# Fitting a minibinder to a UmuC domain-containing protein

The binder covers a surface of helices, strands and loops on a UmuC domain-containing protein from Bacteroidota. An aliphatic patch lies at one end, and an aromatic cluster bordered by a polar loop lies at the other. Every structure and binding outcome here is a computed prediction, with nothing measured at the bench.

Target sequence: MIALADCNNFYASCERVFRPELCNKPVLVLSNNDGCVIARSNEAKALGIKMGVPAFKIKDIIHNNNVNVFSSNFTLYGDMSNRVMSIYADECNAIEIYSIDEAFINMSGIANLEEKAVSIRNKVKTWTGIPVSIGVSKTKNISKNCKSYS

Starting binder, 88 residues: RKKEFLIALAKIMVQLFVEFYLNGKEAKEVMEEFEKLLKKNGDKFDAEEFVKYIRKLAPDKKKNEDFEKDIKELKKLLDILLQRAKKQ

Backbone model:
Amino acid sequence: MIALADCNNFYASCERVFRPELCNKPVLVLSNNDGCVIARSNEAKALGIKMGVPAFKIKDIIHNNNVNVFSSNFTLYGDMSNRVMSIYADECNAIEIYSIDEAFINMSGIANLEEKAVSIRNKVKTWTGIPVSIGVSKTKNISKNCKSYS
Amino acid sequence: RKKEFLIALAKIMVQLFVEFYLNGKEAKEVMEEFEKLLKKNGDKFDAEEFVKYIRKLAPDKKKNEDFEKDIKELKKLLDILLQRAKKQ
């Protein structure tokens, strides 16, 4: 059994970790490269803000809705990713890091997969503040035929 | 920590940096060079020379204060992670 773990709105969630006032607020993270949106909180998605749009094209939406805008924070996102991945590695003996916010976790030999997935999700949220979703399947292609915990 | 895990973390840090500062072509070239140098040099990977490569490849307009701060942080992280991986 293989689990796919991914962080929910990773860069935006990182910006909230130390800013409790951003709970339930629209948050955007912009690329330092070109000022385009590279992450959106669910509240920002609900405002119709599209991934990849240059911030200058949506400045009225940002202003009128008090959207919290951050530039990319390399040190923060790297540190939080390392923390999350380390928790996965400690909970299971086999992990394959796929990206900054995604990993495959080998859950073979675990008696209650549902309980373990929920435990890992809760531990990550408690220890790092990062919300994650964990889908469990027999294969790495788990997106459509697995049970997901978030 | 296993060597493979630490190398994967180092690779993720490079991927994050290139995502933030480089265009797709430049990013691909940096990632390919990183993999090549790891394979070729192994324990003798030189983070300072790799960072110099990134600076040389990146357009001047992208080398602002944030770029310089983060590329120094990337070098520190590569030194730490790959040295720890060497001990595994």

The binder's helix 1 runs from the target's I97, past Y11 and F74, to its loop residues N32 and N33. Binder helix 4 also rests against target F74. Each trial makes one replacement in the template, meaning the best design so far.

## Helix 1 and the amino terminus

How does binding shift, if at all, with E19H? In the prediction, it hardly shifts. The binder's glutamate hydrogen-bonds to target Y11, and histidine keeps that bond while laying its ring against target Y11 and I38. Neighbouring binder F20 gains backbone bonds, yet the added contacts bring no clear advantage, and the template stays.

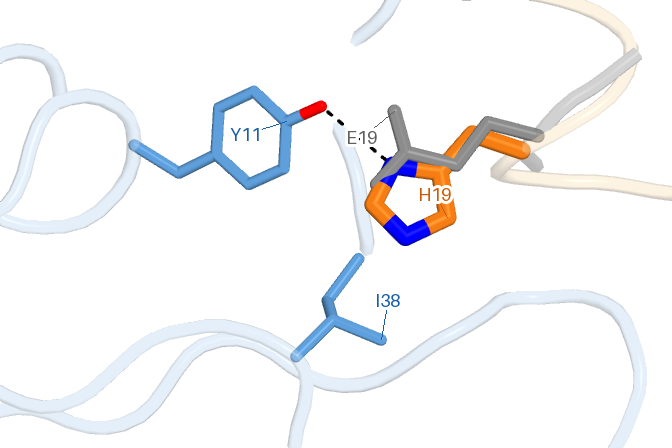
E19H beside target Y11 and I38, with the old side chain gray, the new one orange and target residues blue. These views use one predicted model apiece and draw its polar contacts as dashes; some don't hold up in repeat predictions, and the text doesn't count them.

Would Y21N give a better binder than the template? No, a far worse one is predicted. Tyrosine in helix 1 hydrogen-bonds to target N32, whereas the shorter asparagine only grazes target N33, and the binder shifts position. The tyrosine may help hold this template in place, and it is retained.

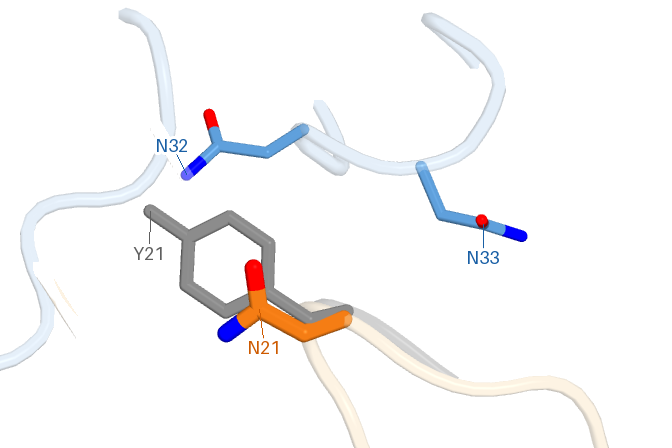
Y21N with target N32 and N33.

What is the expected effect of I12A? It is expected to enhance binding. Isoleucine, midway along helix 1, touches target I97, S99 and I100, while alanine reaches only I100. Binder R1 gains a hydrogen bond to the backbone of target S86, and binder L9 leaves target M85. A smaller side chain may let the helix settle more comfortably. I12A enters the template.

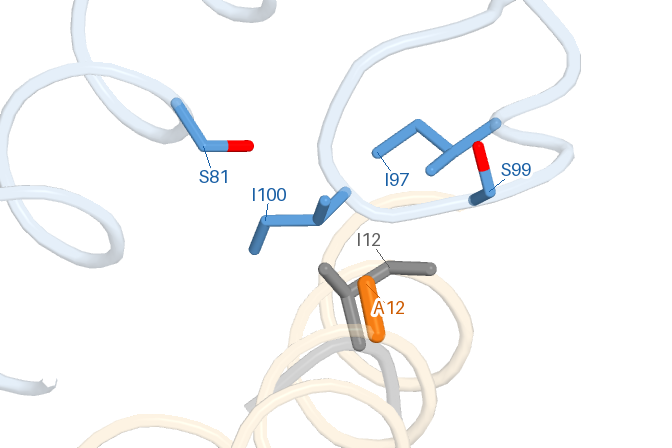
I12A with target S81, I97, S99 and I100.

Does R1E make the binder less effective? Yes, less effective, as modelled. The terminal arginine forms a salt bridge with target D90 and both touches and hydrogen-bonds to target S86. Glutamate gives these up for a glancing contact with target N93, plausibly because its negative charge cannot pair with D90. The template keeps R1.

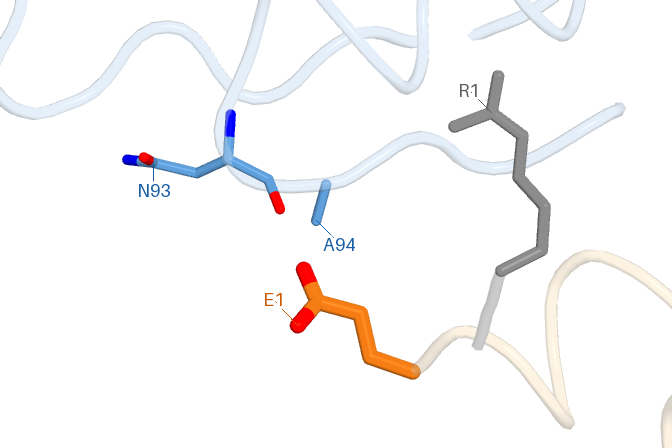
R1E with target N93 and A94, the old binder overlaid on the new pose.

True or false: L16Y would outperform the template. False, it is predicted to fall far short. Leucine in helix 1 nestles among target Y11, F74, Y77 and I100. Tyrosine keeps these partners and adds a hydrogen bond to target S72, but binder R1 and E19 lose hydrogen bonds and binder A12 leaves target I100. The larger ring probably disturbs the seating of the helix, and L16 stays.

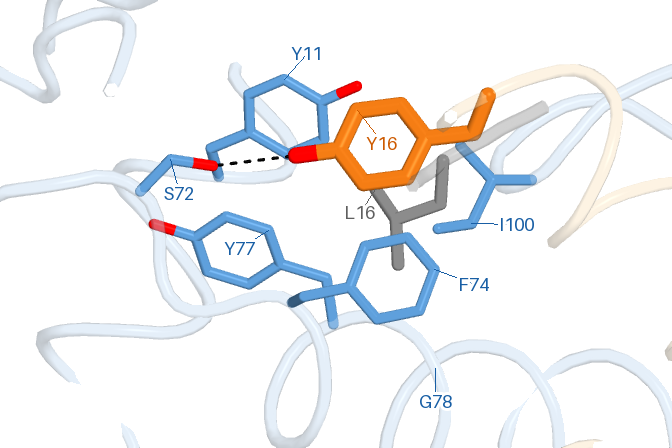
L16Y with target Y11, S72, F74, Y77, G78 and I100.

What is the likely effect of F20I? A gain in binding is predicted. Phenylalanine, late in helix 1, contacts target Y11, I38, S72, F74 and Y77, and its backbone bonds to that of target N33. Isoleucine sits against target N32, S72 and F74, keeps the N33 bond and adds backbone hydrogen bonds to S31 and N32. Less bulk seems to let the main chain meet the target's loop. Binder K61 also takes over from K62 in bonding to target N33. F20I joins I12A in the template.

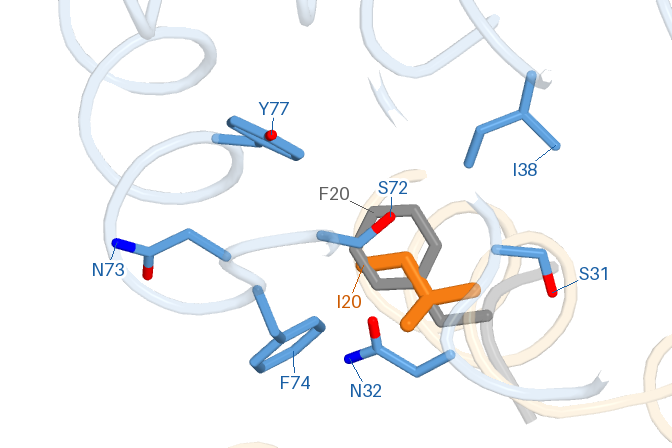
F20I with target S31, N32, I38, S72, N73, F74 and Y77.

Which way, if any, does I20Y move binding? Sharply downward, in the prediction. Isoleucine fits beside the target's polar loop, but the tyrosine variant cannot be placed reliably, so its contacts are unknown. Excess bulk is a reasonable guess, given that phenylalanine also trails isoleucine. The template keeps I20.

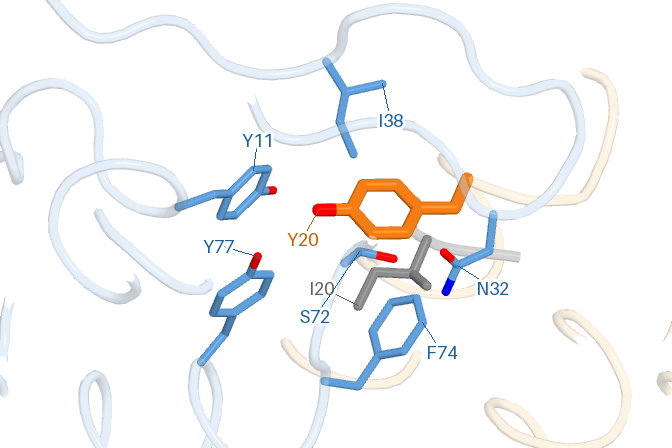
I20Y with target Y11, N32, I38, S72, F74 and Y77.

## The contact faces of helices 1 and 4

Would ordering L74F give a better binder? No, an equivalent one is expected. Leucine in binder helix 4 leans on the target's F74, as does the new phenylalanine. Binder E73 and L77 lose touch with that target ring, while binder M13 reaches target I100. The changes may cancel, and the template is unchanged.

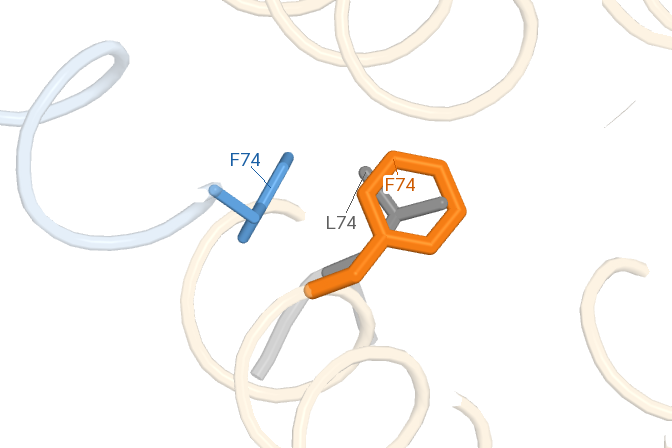
Binder replacement L74F with the target's F74.

What should A8V do to binding? It is expected to diminish it greatly. Both alanine and valine contact target I97 from helix 1; elsewhere, binder K61 loses its bond to target N33 as K62 moves against it. These contacts do not explain so large a loss. Branched valine may crowd the site or suit the helix less well, and A8 stays.

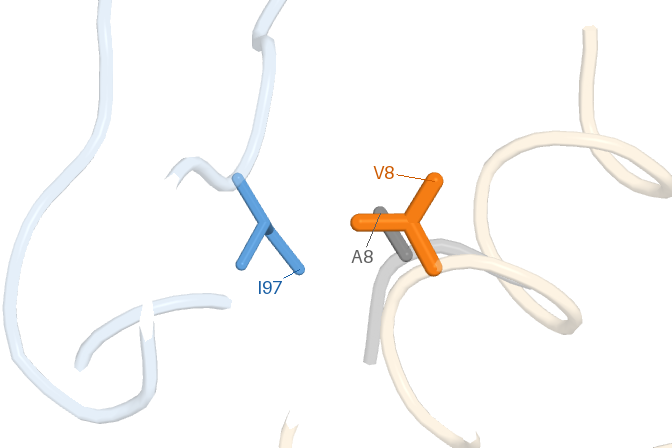
A8V with target I97.

Does L74N render the binder less effective? Yes, predicted binding weakens. Asparagine still touches target F74, and binder M13 gains target I100, so lost contacts are not the explanation. A polar amide is probably a poorer neighbour for the target's ring than leucine or phenylalanine. The binder keeps L74.

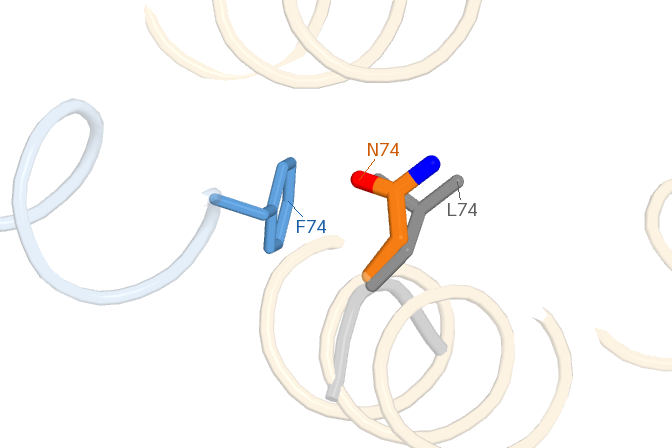
Binder replacement L74N with the target's F74.

## Helix 1 along the aromatic cluster

True or false: E19P would outperform the template. False, it is computed to underperform. In this template, glutamate both hydrogen-bonds to and rests on target Y11. Proline merely brushes target S31, and binder I20 loses its backbone bond to that serine. Lacking an amide hydrogen, proline may distort the helix, and it is not adopted.

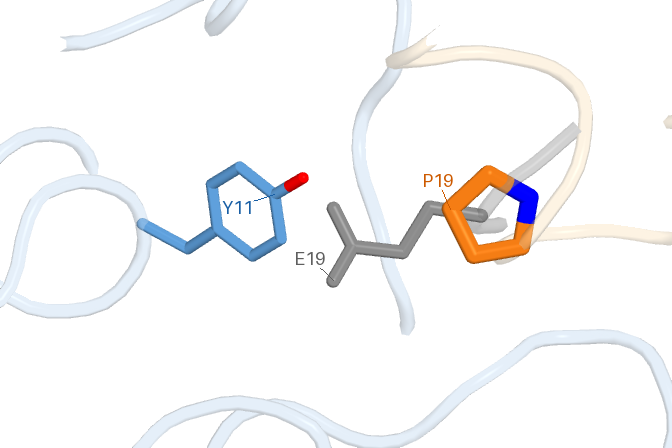
E19P with target Y11.

What is likely to follow from E19I? No real change in predicted binding. Isoleucine only skims target Y11, S31 and I38, giving up the Y11 hydrogen bond, and binder I20 again loses its bond to S31. Those bonds thus appear dispensable, which suggests that proline's cost comes from its backbone. E19 remains.

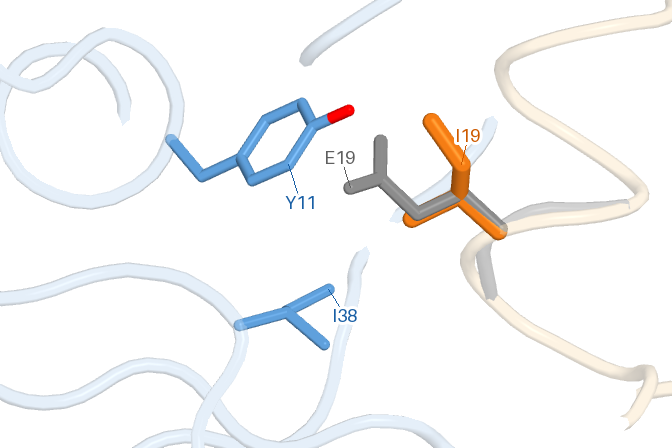
E19I with target Y11 and I38.

How does binding shift, if at all, with L16M? Modelled binding stays about level. Methionine meets the same target residues as leucine: Y11, F74, Y77 and I100. Binder A12 gains target S99, while binder I20 loses its bond to target S31. A flexible nonpolar chain apparently fits where tyrosine's rigid ring struggles. The template keeps L16.

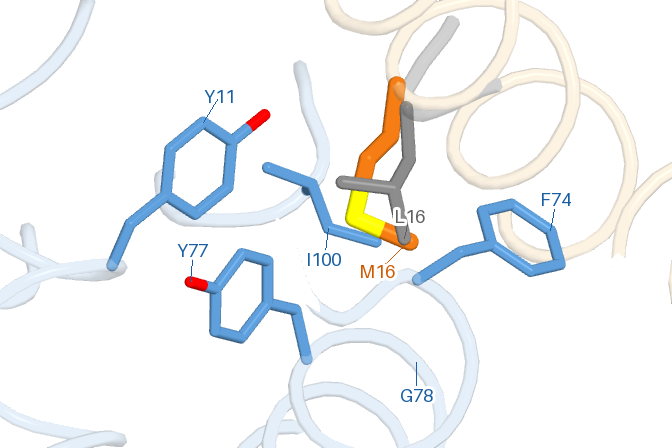
L16M with target Y11, F74, Y77, G78 and I100.

Would M13L make a better binder? No, a comparable one is predicted. Both side chains lie over target G78, and with leucine, binder A12 also reaches target S99. Either nonpolar chain seems able to cover the space beside the glycine. M13 is retained.

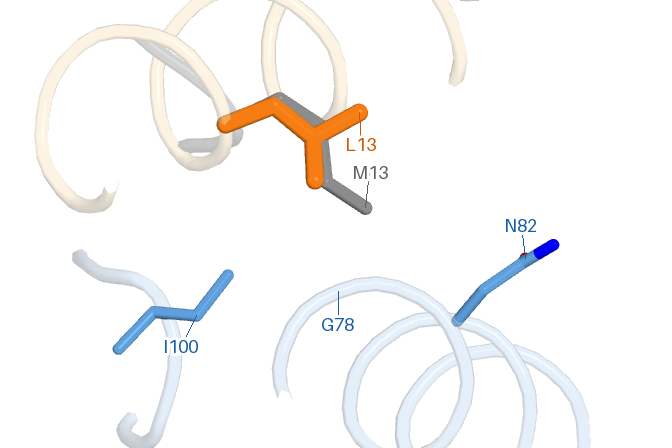
M13L with target G78, N82 and I100.

## The polar loop and its aromatic neighbours

What is the expected effect of Y21N on the present template? Essentially none is expected. Tyrosine touches and hydrogen-bonds to target N32, while asparagine has only faint contact with target N32 and N33; binder I20 gains target Y77. The same replacement is very costly in the starting design. With I12A and F20I present, the helix may depend less on this tyrosine, though neither can be credited alone. Y21 stays.

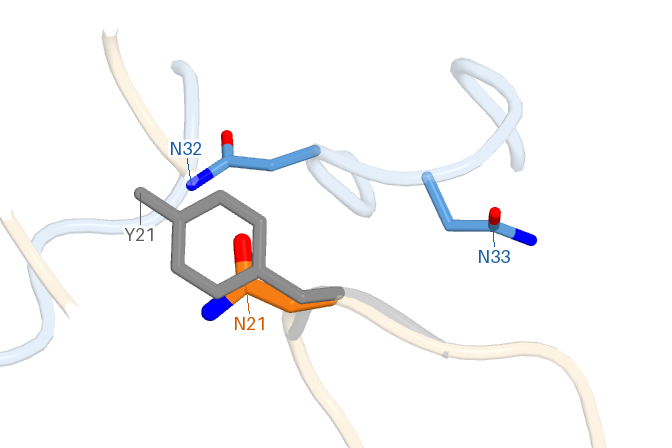
Y21N beside target N32 and N33.

Does K61E make the binder less effective? No, about equally effective, as computed. This lysine in a binder loop hydrogen-bonds to target N33, whereas glutamate finds no lasting partner, and binder I20 loses its bond to target S31. The lysine's bond probably contributes little, and the template stands.

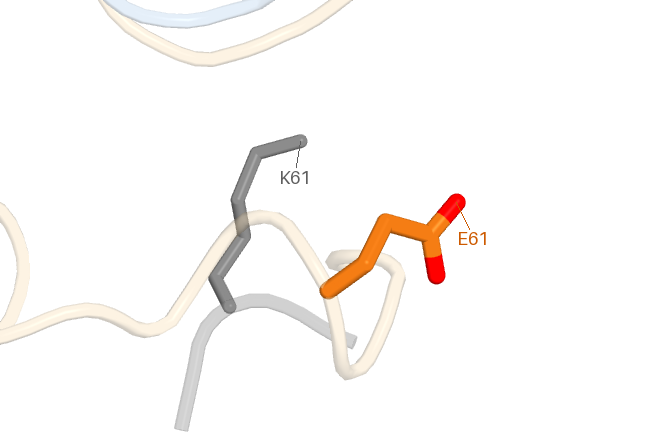
K61E with the old binder overlaid on the new pose and no target residue near enough to draw.

True or false: L74P would outperform the template. False, it is predicted to do far worse. Leucine rests on target F74, but the proline variant has no dependable placement from which to read contacts. Proline likely disrupts helix 4, and the binder keeps L74.

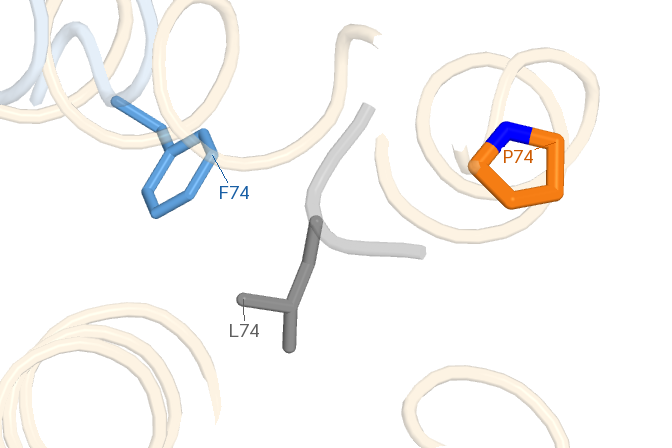
L74P with target F74, the variant overlaid on the earlier design's pose.

What is the likely effect of I20D? A large loss in predicted binding. Aspartate hydrogen-bonds to target N32 and S72 and keeps the backbone bond to N33, but loses isoleucine's contact with target F74 and its backbone bonds to S31 and N32. Binder E19 also parts from target Y11, and binder K61 from target N33. The new bonds probably cannot repay the cost of burying a charge. I20 stays.

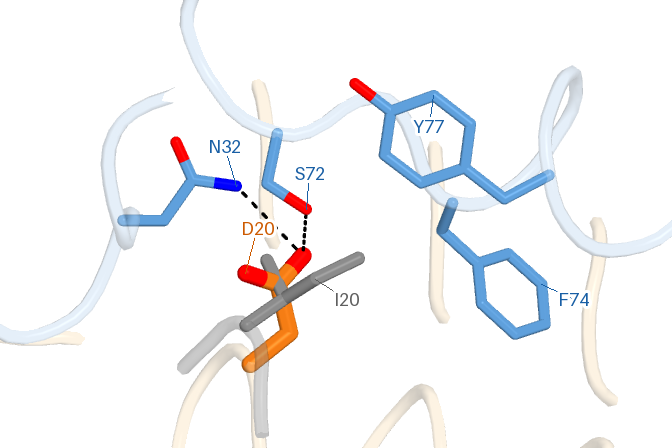
I20D with target N32, S72, F74 and Y77.

Does binding shift with E19Q? Not appreciably, in the prediction. Glutamine rests on target Y11 and hydrogen-bonds to it just as glutamate does, suggesting that the charge is unnecessary. The template keeps E19.

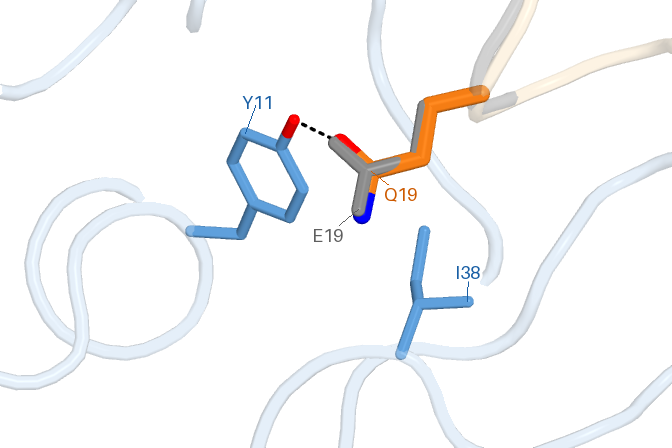
E19Q with target Y11 and I38.

## The whole interface

The best design carries I12A and F20I. It is predicted to bind far better than the start, with a confidently modelled interface.

Final binder: RKKEFLIALAKAMVQLFVEIYLNGKEAKEVMEEFEKLLKKNGDKFDAEEFVKYIRKLAPDKKKNEDFEKDIKELKKLLDILLQRAKKQ

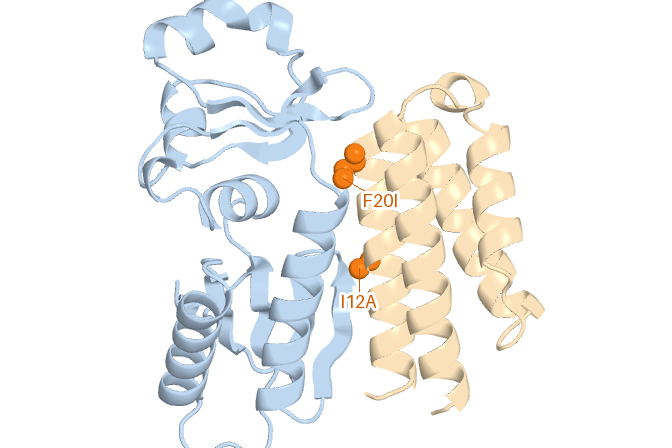
The final complex, with the target pale blue, the binder pale orange and the side chains changed by I12A and F20I as orange spheres.

The predictions favor a closely fitted helix 1. On the binder, that means alanine at 8 and 12, facing target I97 and I100; leucine or methionine at 13 and 16; and isoleucine at 20, whose backbone bonds to target S31, N32 and N33. They also favor binder R1 opposite target D90, and leucine or phenylalanine at binder position 74 against target F74. Binder F5, L9 and F17 add nonpolar contacts, although no trial tests them.

Binder position 19 accepts varied side chains, and in the improved template Y21N and K61E are each tolerated. The predictions disfavor valine at 8, tyrosine at 16, aromatic rings at 20, acidic residues at 1 or 20, asparagine at 74, and proline at 19 or 74.